Engineer: The target is a thioesterase domain-containing protein from Deinococcus, possibly just one domain of it.

Target sequence: MSQSAAVTPAASRLPALNWEDASRSVIQLRYGDLDAMGHVNNARYAEFLEVGRMALSREVGGGADDRSVLARLEINYVRDIRQGQEVAVDTLIERVGRTSWTSVALIRADGVPCAFARSVQVRVDEQGAPRALPEDFAARVAHRSVR

Starting nanobody, numbered sequentially along the chain: EVQLVESGGGLVQAGDSLRLSCTASGRTSSNAYMAWFRQAPGKEREFVSVINEEKGKTDYADSVRGRFSISADSAKNTVYLQMNSLKPEDTAVYYCAVISFRSDGDEYSVSIDVHWGQGTQVTVSS

Folding the sequences together gives this model.
Amino acid sequence: MSQSAAVTPAASRLPALNWEDASRSVIQLRYGDLDAMGHVNNARYAEFLEVGRMALSREVGGGADDRSVLARLEINYVRDIRQGQEVAVDTLIERVGRTSWTSVALIRADGVPCAFARSVQVRVDEQGAPRALPEDFAARVAHRSVR
Amino acid sequence: EVQLVESGGGLVQAGDSLRLSCTASGRTSSNAYMAWFRQAPGKEREFVSVINEEKGKTDYADSVRGRFSISADSAKNTVYLQMNSLKPEDTAVYYCAVISFRSDGDEYSVSIDVHWGQGTQVTVSS
């Protein structure tokens, strides 16, 4: 059984961040998200994280006409998620570069941290080449930034 | 430390104008942006407008573009938000923010530091 109970050494995989300013997305679990043991498949965590990034992007006004790609995704799995639990994703902006930004996210089930992630997205042009962020990007996301 | 004082909020009627002011003290970075955000009852805080004082460039949320104007008086460390053609949907607590960047060991990116004011209530009736 791949029980991923909260691992004390994995507490270093859950940075002590202030999530008060996070964009929160509630995830509707579906039967297809579960493995044979009734646990959420680890591959689905990435989809939940994407929901959070999209919700934050919608707030910034970077709607469908802004192109970005996910260049890196790191996930620390700390605790399994089971059928019937309320799942939410908190997403914050950690860092801003010239063409890219780094997000951190925390997935909770019934309020209990289950996974932490860090992702890097890159703004791209129509040909897929990196493109400088708008000058006001950092200001637009400031209310969702790590304290 | 950065300290922010907003003023100019109040109760007005739809179609009226109102001017908000925000005086910042203790700012230490020339690359800082000054911005306005707002939070309506039961809603999340949202971006309204930003000014880069050094470059004189401004931007606005789509919902206020053409009606609101941000400006700065650098000598007074004050930013203004002129709000024209106010609508009931503009009712919110308006927050001034100073946004600065911190390089903390990563040569390719920066962290964002935000200092918030206490907020000033704007209520637009009818």
């Amino acid at each position: 059984m791949s029980q991923s109970a909260a691992v004390t050494p994995a507490a270093s995989r859950l940075p002590a961040l202030n999530w008060e300013d996070a964009s929160r997305s509630v995830i509707q679990l579906r039967y297809g998200d579960l493995d044979a043991m009734g646990h959420v498949n680890n591959a689905r965590y990435a989809e939940f994280l994407e929901v959070g990034r999209m919700a934050l992007s919608r707030e910034v006004g970077g709607g469908a006409d802004d192109r970005s790609v996910l260049a890196r995704l790191e996930i620390n799995y700390v605790r399994d998620i089971r059928q019937g639990q309320e799942v939410a994703v908190d997403t914050l902006i950690e860092r801003v570069g010239r063409t890219s930004w780094t997000s951190v996210a925390l997935i909770r089930a019934d309020g209990v941290p289950c996974a932490f992630a860090r992702s890097v997205q890159v703004r791209v042009d129509e040909q897929g080449a990196p493109r400088a962020l708008p000058e006001d990007f950092a200001a637009r996301v400031a209310h969702r930034s790590v304290r | 430390e950065v300290q922010l004082v907003e003023s100019g909020g109040g109760l007005v009627q739809a179609g009226d104008s109102l001017r908000l002011s925000c005086t910042a003290s203790g700012r230490t970075s020339s690359n800082a942006y000054m911005a306005w955000f707002r939070q309506a009852p039961g809603k999340e805080r949202e971006f309204v407008s930003v000014i880069n004082e050094e470059k004189g460039k401004t931007d606005y949320a789509d919902s206020v573009r053409g009606r609101f104007s941000i400006s700065a008086d650098s000598a007074k460390n004050t930013v203004y938000l002129q709000m024209n053609s106010l609508k009931p949907e503009d009712t919110a607590v308006y927050y001034c923010a100073v946004i600065s960047f911190r390089s903390d060991g990563d040569e390719y990116s920066v962290s964002i530091d935000v200092h918030w004011g206490q907020g000033t209530q704007v209520t637009v009736s009818s």

Analyst: All structures and binding effects here are computed estimates, not measurements.

Engineer: If the starting binder acquires I99Y+D106E+Y108R, which way is binding predicted to move?

Analyst: Sharply downward. In the binder's CDR3, I99 rests on target A139 and A142, D106 forms a salt bridge with target R95, and Y108 only grazes the target. The variant has no reliable modelled placement, so its contacts can't be read. Tyrosine may crowd the alanines, but any of the substitutions could be responsible.

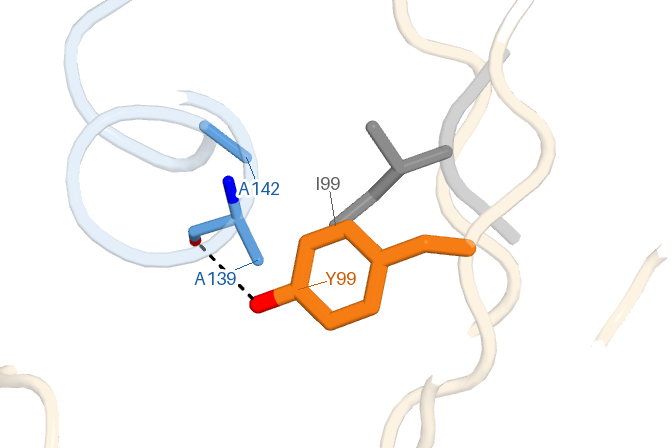
I99Y beside target A139 and A142, with the old side chain gray, the new one orange and target residues blue. These views use one predicted model apiece and draw its polar contacts as dashes; the text counts only contacts that most of the models share.

Engineer: Does I99L+I112F bring stronger predicted binding than the parent sequence?

Analyst: No, it is predicted to be far weaker, again without a trustworthy binding geometry. Binder I112, also in CDR3, sits against target V96, A138, A142 and S145, next to the patch I99 covers. A rigid ring or a differently branched chain may not fit there. The starting sequence remains the parent.

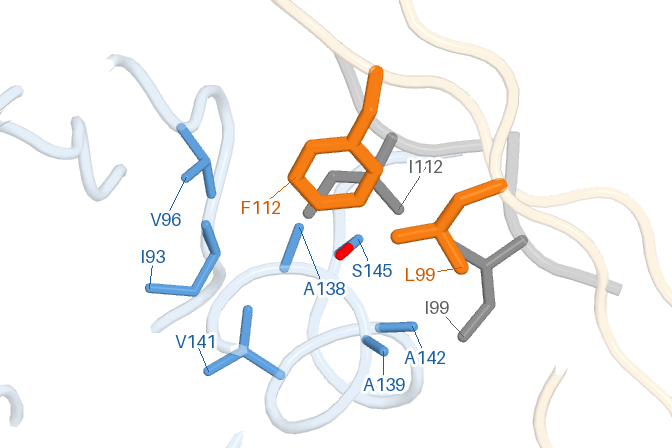
I112F and I99L with target residues including V96, A138, A139 and A142.

Engineer: Is the nanobody expected to be a worse binder after F101P?

Analyst: No, it is expected to bind better, and this becomes the parent sequence. CDR3's F101 lies against target A138, while proline makes no lasting contact. Elsewhere, binder Y33 gains packing on target D136 and A139, and V50 on D136, although binder R45 and Y60 lose backbone hydrogen bonds. Proline restricts the backbone, so it may help by shaping the loop.

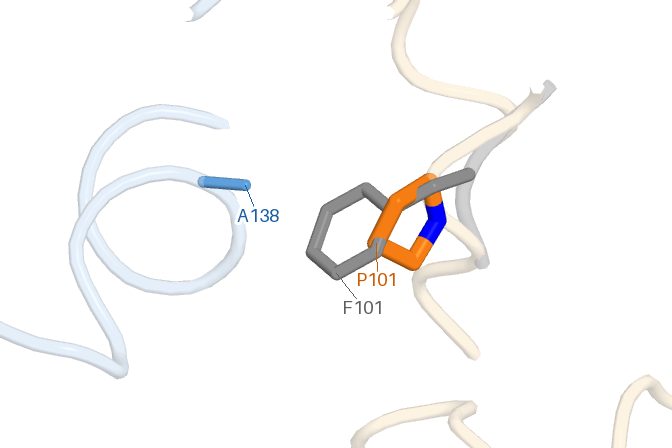
F101P beside target A138.

Engineer: Should I99V+V110Y bind more tightly or more loosely than the parent sequence?

Analyst: More tightly, by prediction, and both substitutions carry forward. The smaller V99 touches target A138 as well as A139 and A142. Binder position 110 keeps its backbone hydrogen bond with target V96, and the tyrosine adds packing on V96 and A138. Fuller coverage of this nonpolar patch plausibly outweighs the lost salt bridge between binder K57 and target E135.

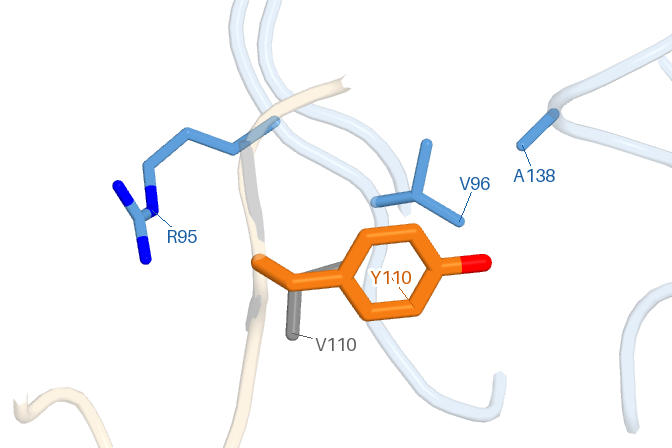
V110Y with target R95, V96 and A138.

Engineer: Does A32G+Y33F+S111L improve predicted affinity?

Analyst: Yes, predicted affinity improves, making this the new parent sequence. In CDR1, position 32 has no stable contact either way, while F33 adds target E135 to its packing on D136 and A139. In CDR3, S111 only brushes target E94 and R95, whereas leucine lies against them. Binder K55 also picks up a salt bridge with E135. Even charged residues offer carbon stems to pack on, which may explain the gain, though no single substitution can be credited.

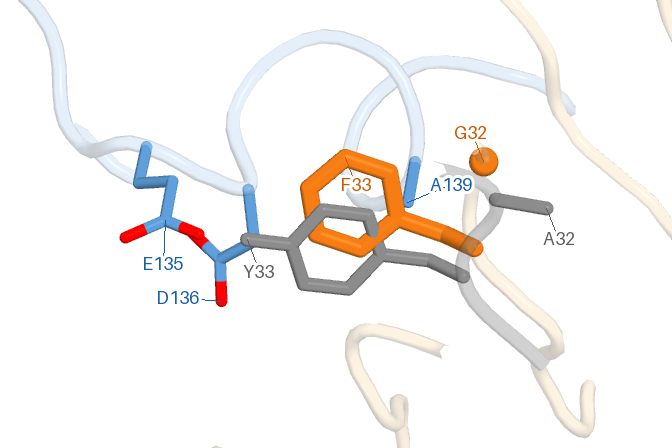
Y33F and A32G with target E135, D136 and A139.

Engineer: Suppose the parent sequence acquires S109T. Where does predicted binding go?

Analyst: Probably nowhere, so the parent sequence stays. Binder S109 hydrogen-bonds to target R95 through both side chain and backbone. Threonine, which also has a hydroxyl, keeps the first bond, loses the second and packs on target R95, V96 and G97. The trade appears even.

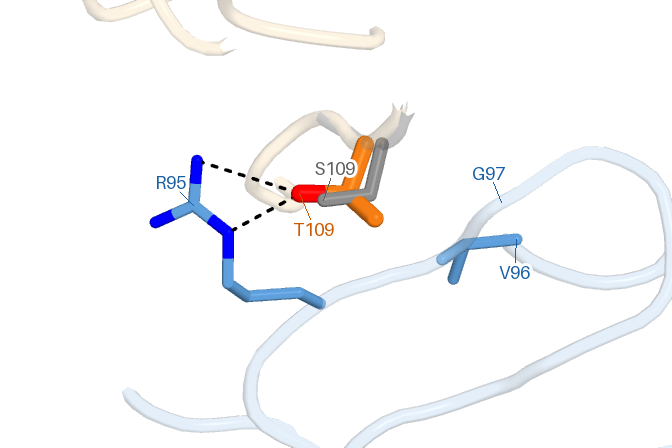
S109T with target R95, V96 and G97.

Engineer: Is K55D+Y108N expected to strengthen binding?

Analyst: No, predicted binding roughly matches the parent sequence, and neither is kept. In CDR2, K55 pairs with target E135, and aspartate puts a like charge there instead. That sounds costly, but solvent may screen the charges. Binder position 108 only skims target V96, G97 and R98 with either side chain.

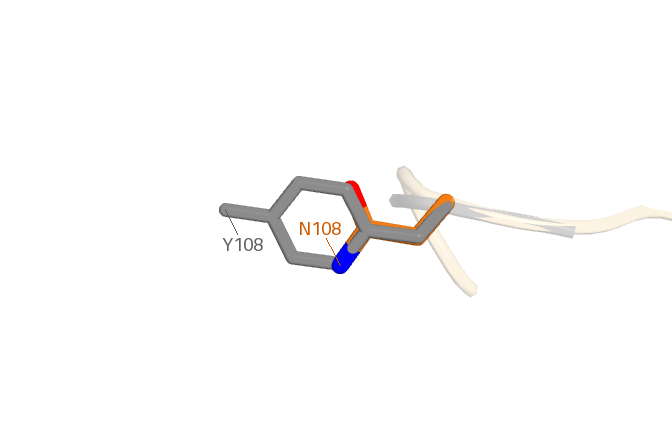
Y108N, with no target residue near enough to be drawn.

Engineer: Does K57I make a worse binder in the predictions?

Analyst: No, it is predicted to bind about the same, and is not adopted. CDR2's K57 by now hardly reaches target E135. Isoleucine does pack on that glutamate, but the added contact seems to be worth little.

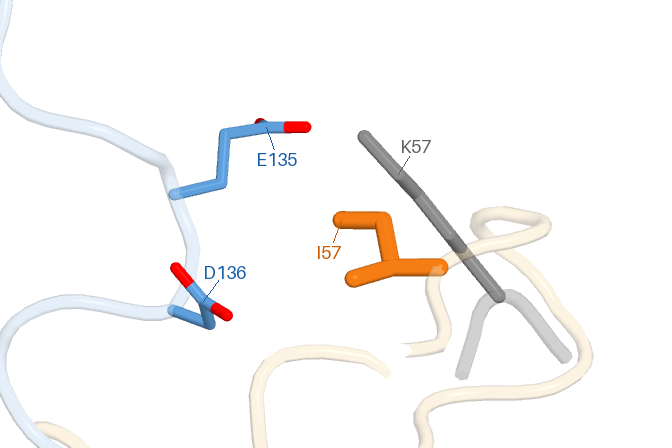
K57I near target E135 and D136.

Engineer: Is modelled binding tighter or looser with D59L+L111G+V114T?

Analyst: Much looser in the model. In CDR2, D59 forms a salt bridge with target R140 despite sitting near the like-charged D136; leucine packs on D136 but gives up the bridge. Glycine at binder 111 loses most contact with target E94 and R95, and T114 scarcely touches target A142, which valine covers. Any of these losses could matter, and a new hydrogen bond from binder R102 to the backbone of target V146 does not compensate.

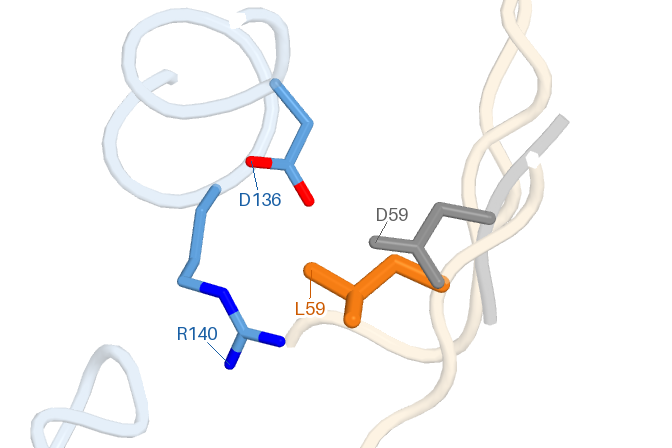
D59L with target D136 and R140.

Engineer: Would K57N raise the computed affinity?

Analyst: No, computed affinity is steady, and the parent sequence stands. Lysine's faint contact with target E135 disappears, and binder R65 comes near the like-charged target R140. With lysine, isoleucine and asparagine all faring alike, position 57 seems to contribute little.

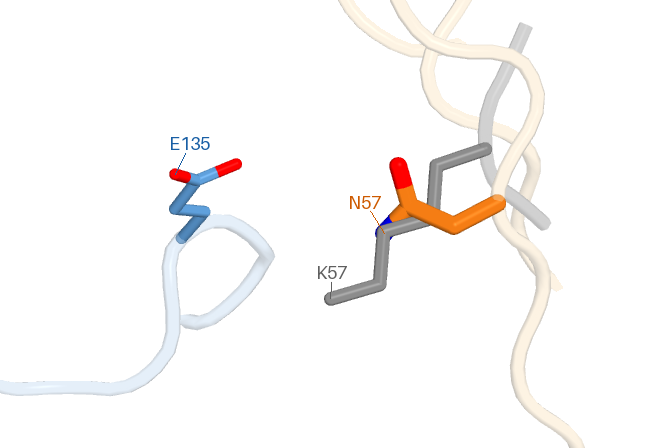
K57N near target E135.

Engineer: With N52S+V99I+Y108N, which direction would predicted binding take?

Analyst: Most likely it stays flat, so none carries forward. CDR2's N52 hydrogen-bonds to target E135, and the shorter serine loses that. Binder I99 covers the same three target alanines as valine, and position 108 remains marginal. Valine and isoleucine both seem acceptable at 99, which hints that Y110 drove the earlier paired gain, without proving it.

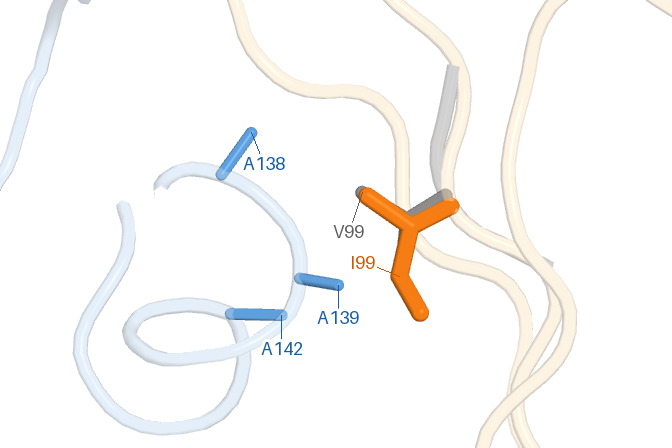
V99I with target A138, A139 and A142.

Engineer: Does S109G give stronger modelled binding than the parent sequence?

Analyst: No, modelled binding weakens. Glycine keeps the backbone hydrogen bond to target R95 but has no hydroxyl for the other. Binder D104 also loses its salt bridge with R95, while V99 and Y110 slip off target A142 and A138, respectively. Binder Y108 finds new packing on target R72 and V120, to no net benefit. A hydroxyl at 109, which threonine retains, may help hold the loop in place.

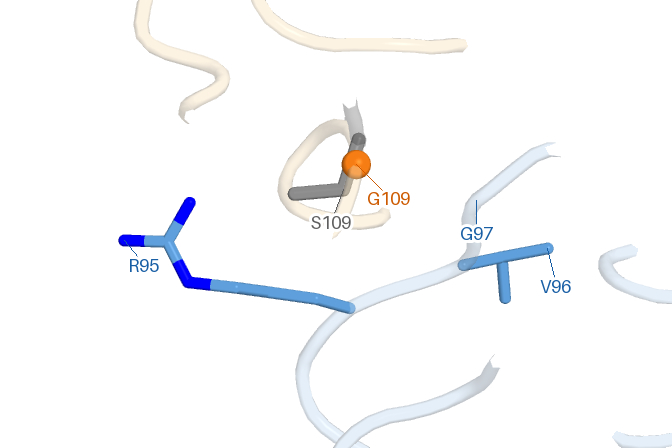
S109G with target R95, V96 and G97.

Engineer: Is Y110P predicted to be a worse binder than the parent sequence?

Analyst: Yes, far worse by prediction. A backbone hydrogen bond with target V96 survives, but the ring's packing on V96 and A138 goes. Binder D104 and D106 both lose their salt bridges with target R95. Since the earlier valine also lacks a ring, proline probably does additional harm by distorting the backbone along this target strand.

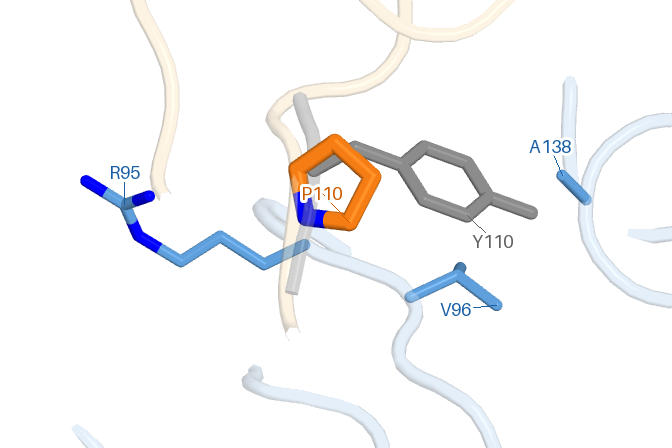
Y110P with target R95, V96 and A138.

Engineer: Would V99Q+S109N+L111Y hold the target more tightly or more loosely?

Analyst: Far more loosely, the predictions say. Binder Q99 keeps only A138 of the three target alanines, N109 loses both hydrogen bonds to target R95, and Y111 has no consistent contact where leucine lies on target E94 and R95. Polar glutamine likely suits the alanine patch poorly, but all three positions lose contacts, so the blame can't be divided.

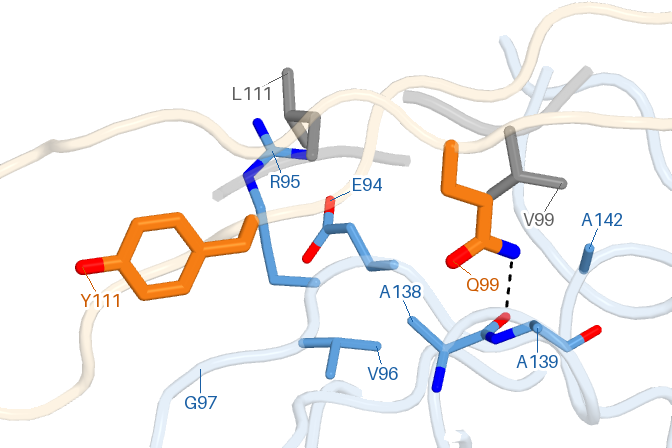
V99Q and L111Y with target residues including E94, R95, A138, A139 and A142.

Engineer: Does N52R+V114P improve the expected affinity?

Analyst: No, expected affinity drops steeply. Binder R52 replaces a hydrogen bond to target E135 with packing and a salt bridge, while K55 loses its own bridge there. Binder P114 still touches target A142, and L111 comes off target E94. These contacts don't explain so large a fall; proline may disturb the base of CDR3, but it isn't tested alone.

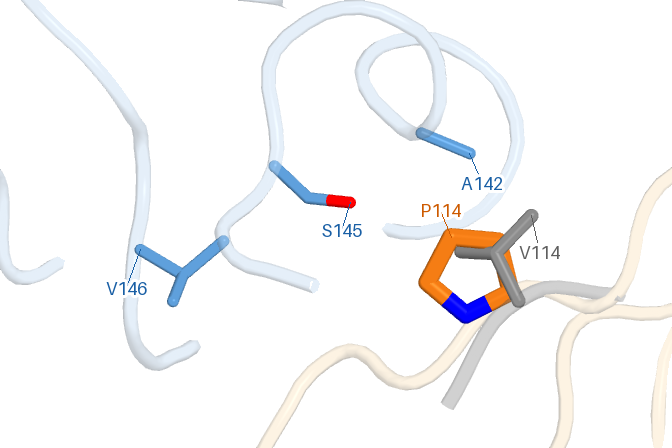
V114P with target A142, S145 and V146.

Engineer: If the parent sequence takes K55T, how does predicted binding move?

Analyst: It most likely stays level, and the substitution is not kept. Threonine gives up the salt bridge and hardly touches target E135. Together with the aspartate variant, this suggests the bridge is dispensable.

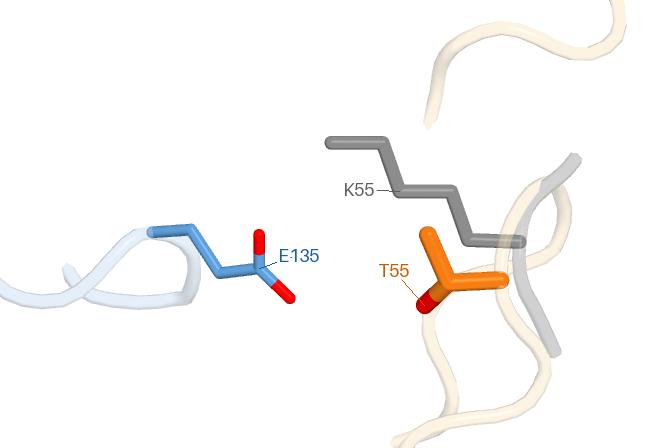
K55T near target E135.

Engineer: Which design comes out best overall?

Analyst: The one carrying A32G+Y33F+I99V+F101P+V110Y+S111L. It is predicted to bind far better than the start, with a confidently modelled interface.

Final sequence: EVQLVESGGGLVQAGDSLRLSCTASGRTSSNGFMAWFRQAPGKEREFVSVINEEKGKTDYADSVRGRFSISADSAKNTVYLQMNSLKPEDTAVYYCAVVSPRSDGDEYSYLIDVHWGQGTQVTVSS

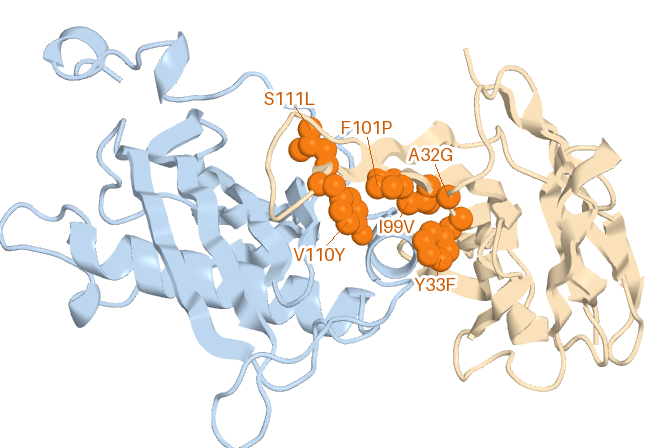
The final complex, with the target pale blue, the binder pale orange and side chains that differ from the start as orange spheres.

Engineer: What does this target want from a binder?

Analyst: The predictions favor a CDR3 that grips both the target strand at E94 to V96 and the helix bearing A138, A139 and A142. Along the strand, they favor a small hydroxyl residue at binder 109, tyrosine at 110 and leucine at 111, with D104 and D106 pairing with target R95. Over the alanines, they favor compact branched side chains: valine or isoleucine at 99, isoleucine at 112 and valine at 114. Proline at 101 appears to support this arrangement.

Around that core, binder F33 covers target E135, D136 and A139, and D59 pairs with target R140. In the framework, F37, R45 and W116 meet target H143, F47 lies on R140, and E44 pairs with R144, though no variant tests those positions. Binder 55, 57 and 108 look tolerant, and extra contact with target E135 alone seems to buy little.

The predictions argue against glycine at 109 and proline at 110. Less certainly, because these appear only in combinations, they also disfavor bulky or polar residues at 99, a ring at 112, glycine or tyrosine at 111, threonine or proline at 114, and giving up the acid at 59.